Target, a STAS/SEC14 domain-containing protein from Nisaea: MPDYAPHGNYEIALDPRYDHVIRVAASGSVNIEMLRIHNDRTNEIVEGFRGRPYGMVCDFNGGMIMTPDAEDAWIRSAASRVARGWSAVAYHFDDTADYRSMVRAQVTRVFDSIGVPWFEAADETSALAWVLEQLGQSTGT

Starting binder, a 63-residue minibinder: MPRPRLTKATARLIAAGLRRMSDDELDEFYAEVVEAEAPYGPSDALDEFVRAYVDVVERIARR

The predicted pose of the binder on its target:
């Protein structure tokens, strides 16, 4: 992974505050080779949930675009994740995002094909709040 | 705010995805790209995008 780009690449990790929320940050072109690598990392995290419901928050920025092959690969790899507890995904664009309407078409096509509930949020805070609501979690105790 | 202007590599990625878009998505996306590129003026990459867009629209019209 190059160390120089301020716009990032494709990164995935658990949210540090909520142990059932996966964070994805993506920029640049997402081809099938990149998606395969990140699917392995996602699978490792998801295995740790042991089938418990979880959500995903996606930060799309810069020149993020998927190839059609990457879309198809995402659909195939993610089909089992809904059965294994993937219950919600929210995404948002930051102000560096290019090509929003194509990216929206791509990711909603993926999410609709998989059958995971989704939401386009105005910002990260709204995306996280929506996902937590879908999981039945609250900011209370 | 300044965005990187469209490159030929990006135009090719876009072209590969256009066939999957609905008529409404295509119209919205075309407007988005043209507006974003307007401050930069003409380029080979923008011409490539426009040609790919026209090819998809014509394919739809033939149906």

The site on the target comprises loop residues S29, I65 to T67, D95 and A97 to Y99, together with helical residues around P68 and from R100 to R109. The binder meets it with two helices and nearby loops. All structures and binding effects described here are computed, and none has been measured. Every mutation is made in the binder and compared with the incumbent, the best design so far.

In step 1, R20F is expected to reduce affinity. R20, on binder helix 1, forms salt bridges with target E71 and D72, hydrogen-bonds to the P68 backbone and packs against P68 and R109. Phenylalanine offers neither the charge nor the side-chain hydrogen bond, and the variant cannot be placed reliably. The starting design stays.

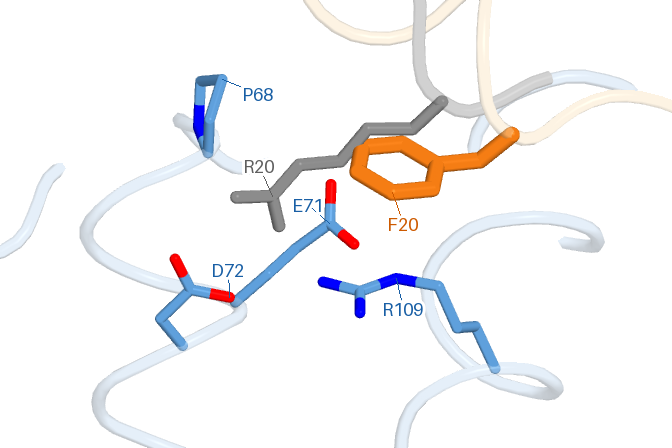
R20F near target P68, E71, D72 and R109, with the old side chain gray, the new one orange and target residues blue. The close-ups each come from a single predicted structure, whose polar contacts are dashed; the text follows the consensus of the predictions, so the two can differ.

Step 2, E25K+F29L, is predicted to diminish binding greatly and is dropped. On binder helix 2, E25 rests against target A105, and F29 against target Y99 and M102. The variant has no dependable model. Lysine may be repelled by target R104 and R109, and leucine may fill the ring's space poorly, but the effects cannot be separated.

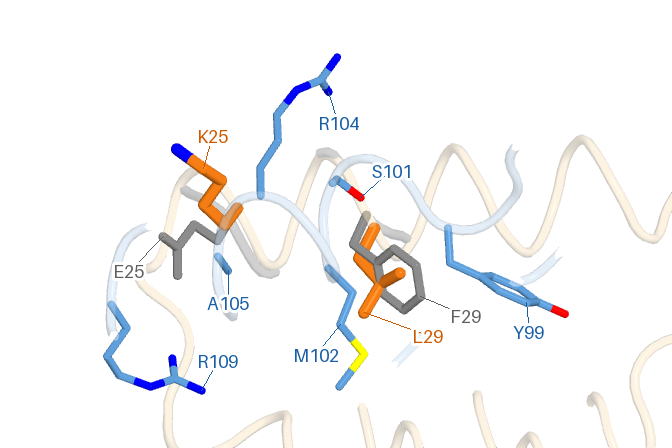
E25K+F29L with target Y99, M102, R104, A105 and R109.

F29W, in step 3, is predicted to destabilize the complex severely and is rejected. Its binding mode is uncertain, but the larger indole plausibly overfills the space beside target Y99 and M102.

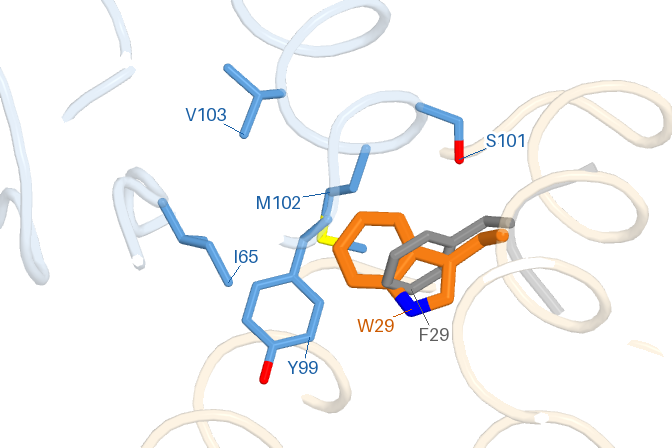
F29W, laid onto the earlier pose, with target I65, Y99 and M102.

With L18F in step 4, predicted affinity decreases sharply, so leucine stays. L18, on binder helix 1, touches target M102. A rigid ring may crowd this contact, although no reliable arrangement emerges to confirm it.

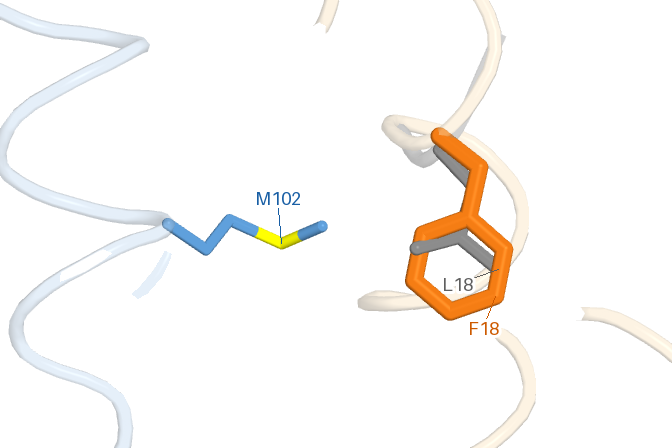
L18F, superposed on the earlier pose, beside target M102.

Step 5, A9E+A36R, is expected to enhance affinity and becomes the incumbent. Neither alanine has a stable target contact, nor does the new E9 on helix 1. R36, on binder helix 2, packs against target D98 and forms a salt bridge with it. This charge pair is the likelier source of the gain, though the mutations are not tested separately.

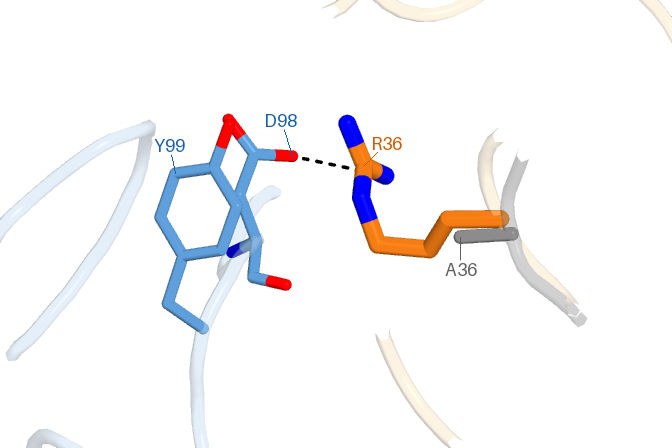
A36R with target D98 and Y99.

In step 6, R3K is predicted to be neutral and is not adopted. In the binder's N-terminal loop, R3 hydrogen-bonds to the backbone of target D95, whereas lysine reaches that of A97. One positively charged donor appears to serve about as well as the other.

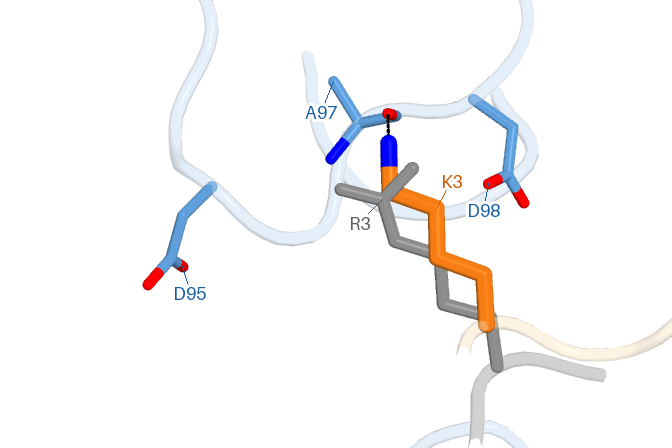
R3K with target D95, A97 and D98.

Step 7 introduces A16M+R20G, which is predicted to be deleterious and is set aside. On binder helix 1, methionine touches target P68 just as alanine does, but glycine gives up all of R20's contacts, including the salt bridges to target E71 and D72. That loss probably outweighs a new contact between binder V33 and target Y99.

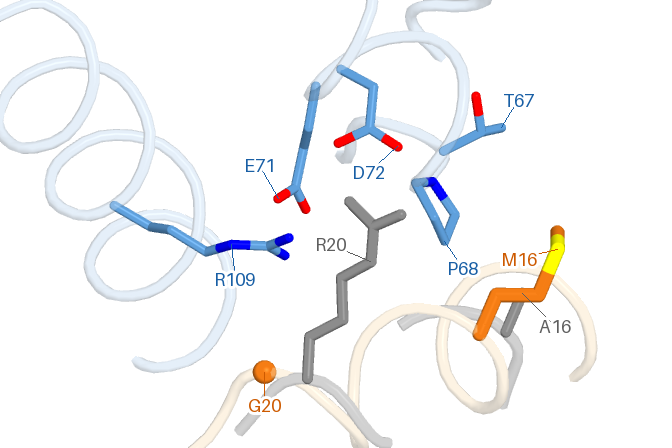
A16M+R20G with target P68, E71, D72 and R109.

M21L, in step 8, is predicted to boost binding and is carried forward. In the loop between binder helices 1 and 2, both side chains pack against target M102, while binder I14 and L18 lose their contacts with it. The contacts do not explain the gain; the less flexible leucine may simply cost less to hold in place.

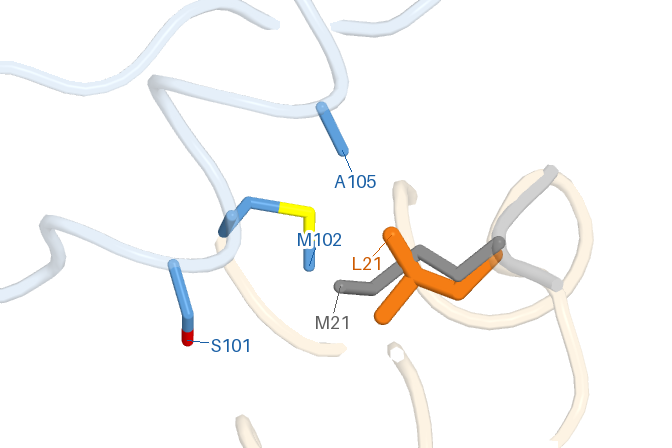
M21L with target S101, M102 and A105.

For L6F in step 9, predicted affinity decreases steeply, and the incumbent stands. Leucine and phenylalanine alike only graze target Y99 from the binder's N-terminal loop, so the contacts leave this large effect unexplained.

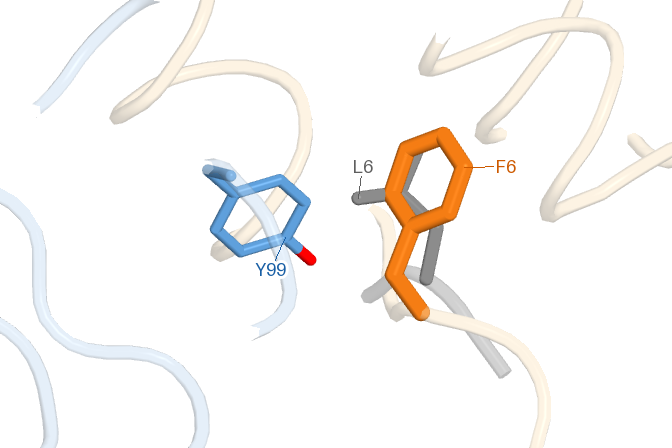
L6F beside target Y99.

Step 10, R3E+R12I, is expected to reduce affinity and is discarded. Binder R3, here paired with target D98, becomes a glutamate with no lasting contact, and binder R5 takes over the salt bridge. Position 12, on helix 1, stays clear of the target either way. Placing a negative charge near an acidic loop is a plausible cause, although R12I may contribute.

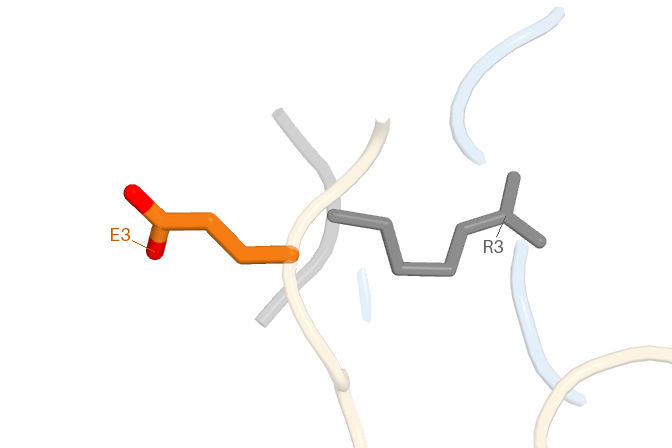
R3E, with the old binder laid onto the new pose and no target residue close enough to draw.

In step 11, M1P+L21E is predicted to be strongly deleterious and is not kept. Binder M1 has no persistent target contact, whereas L21 lies against target M102. The variant's placement is uncertain, but a carboxylate would be costly to desolvate against methionine, making L21E the likelier cause.

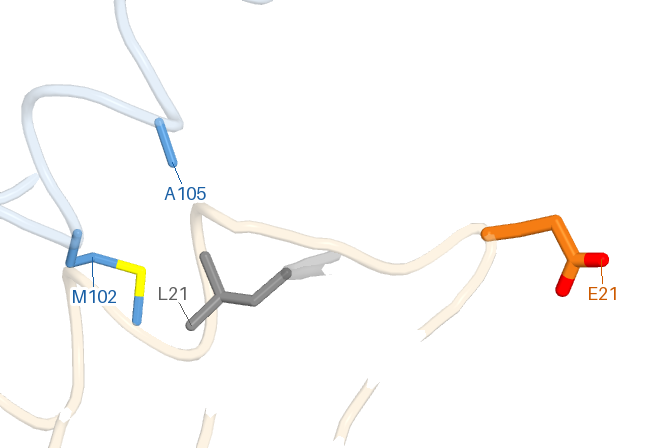
L21E, laid onto the earlier pose, with target M102 and A105.

R36V, in step 12, is predicted to diminish binding substantially, so arginine remains. Valine still touches target D98 but loses the salt bridge and the packing against Y99. An added hydrogen bond from binder E32 to the target Y99 backbone does not appear to compensate. Position 36 seems to need arginine's reach and charge.

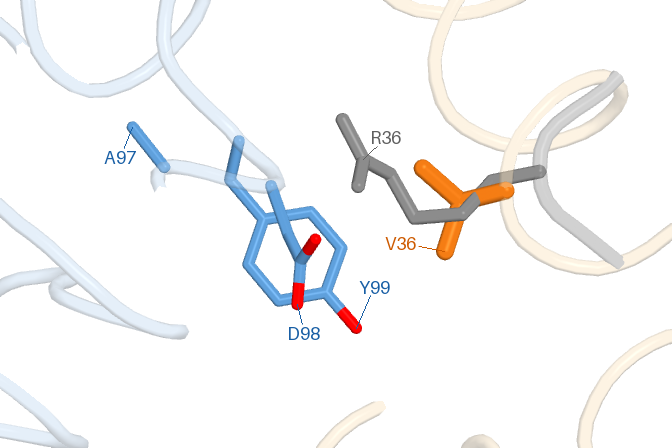
R36V with target A97, D98 and Y99.

Step 13, G17N, is predicted to stabilize the complex and gives the new incumbent. Glycine, on binder helix 1, only brushes target P68 and M102. Asparagine packs against both and hydrogen-bonds to target Q106 and the M66 backbone, apparently filling a gap while satisfying its polar edges. Binder L13 also gains a contact with target T67, and binder E32 and V33 gain contacts with target Y99.

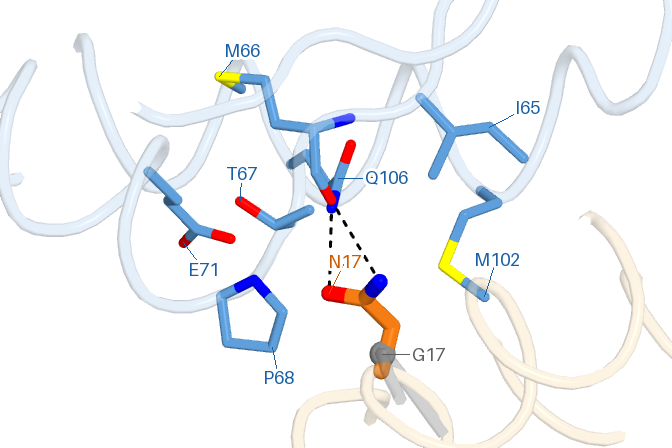
G17N with target M66, P68, M102 and Q106.

With A16F+F29Y in step 14, predicted affinity decreases greatly, and the pair is rejected. Binder A16 sits against target P68, and binder F29 against target Y99 and M102. Both mutations add bulk at existing contacts, and without a trustworthy model neither can be singled out.

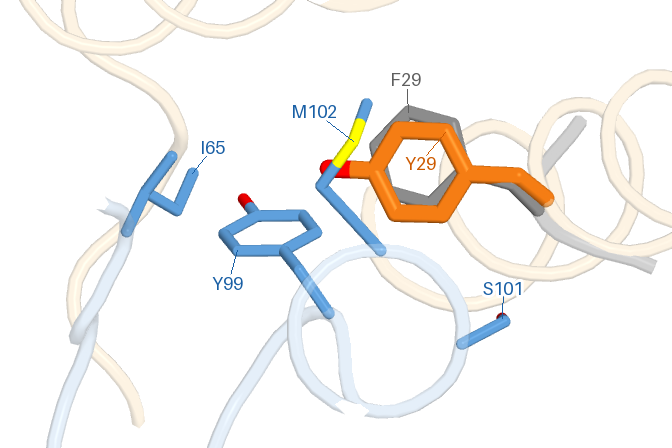
F29Y with target I65, Y99, S101 and M102.

In step 15, R20V+R36Y is expected to reduce affinity severely and is dropped. Valine keeps the packing and main-chain hydrogen bond with target R109 but loses P68, E71 and D72. Tyrosine gives up R36's contacts with target D98 and Y99. Binder E25 also leaves target A105, while binder R3 and F29 gain packing on target D98 and S101, respectively. The lost salt bridges at both ends of the site probably dominate.

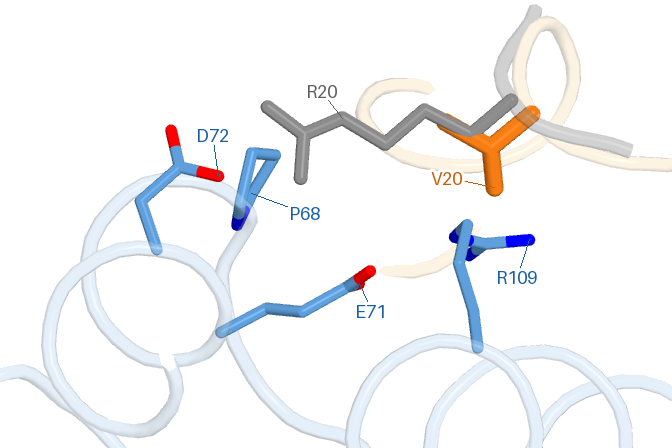
R20V with target P68, E71, D72 and R109.

F29Y alone, in step 16, is predicted to be highly deleterious and is not retained. The added hydroxyl may find neither room nor a partner beside target Y99 and M102, although the binding mode is again unresolved. This mutation is enough to account for step 14, leaving the effect of A16F unknown.

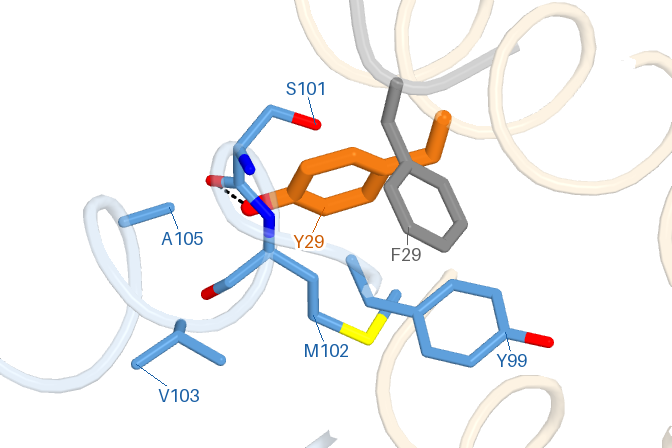
F29Y with target Y99, S101, M102 and V103.

Step 17, L6F+N17A, is predicted to destabilize the complex greatly, and the incumbent holds. Position 6 packs against target Y99 with either side chain. Alanine at 17 still touches target M102 but loses P68 and both hydrogen bonds. Binder T10 and I14 also lose target Y99, and binder L13 loses target S29. Since L6F alone carries a large predicted penalty in step 9, the share due to N17A is unclear.

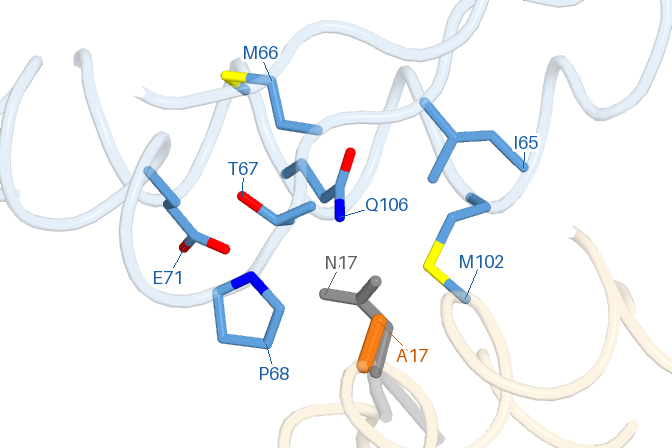
N17A with target M66, P68, M102 and Q106.

The best design is that of step 13, which carries A9E+G17N+M21L+A36R and is predicted to bind far better than the starting binder, with a confidently modelled interface.

Final binder: MPRPRLTKETARLIAANLRRLSDDELDEFYAEVVEREAPYGPSDALDEFVRAYVDVVERIARR

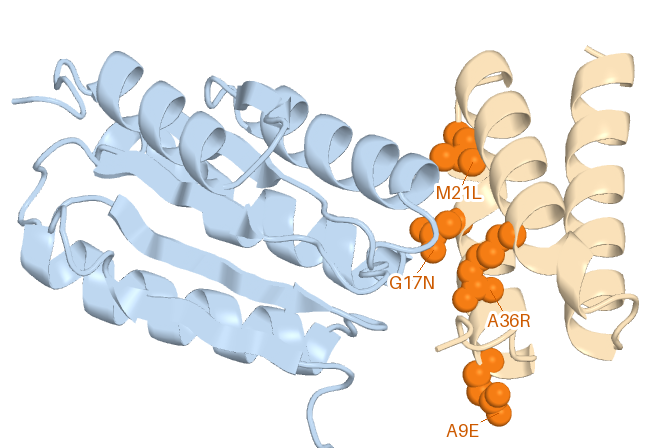
The final complex, with the target pale blue, the binder pale orange and side chains that differ from the start as orange spheres.

Against this target, the predictions favor a closely fitted hydrophobic center flanked by positive charges. Binder F29 covers target Y99 and M102, and leucine suits position 21 beside M102. Binder R20 pairs with target E71 and D72, binder R36 pairs with target D98, and position 3 accepts arginine or lysine. Asparagine is favored at 17, where it links target Q106 and the M66 backbone. Contacts never varied include binder L13 and I14 on target I65, binder E28 with target R104, and binder E32 with the target backbone from Y99 to S101. The predictions disfavor tryptophan or tyrosine at 29, phenylalanine at 6 or 18, and uncharged replacements at 20 or 36. On the weaker evidence of paired mutations, they also disfavor glutamate at 3 or 21, lysine at 25 and leucine at 29.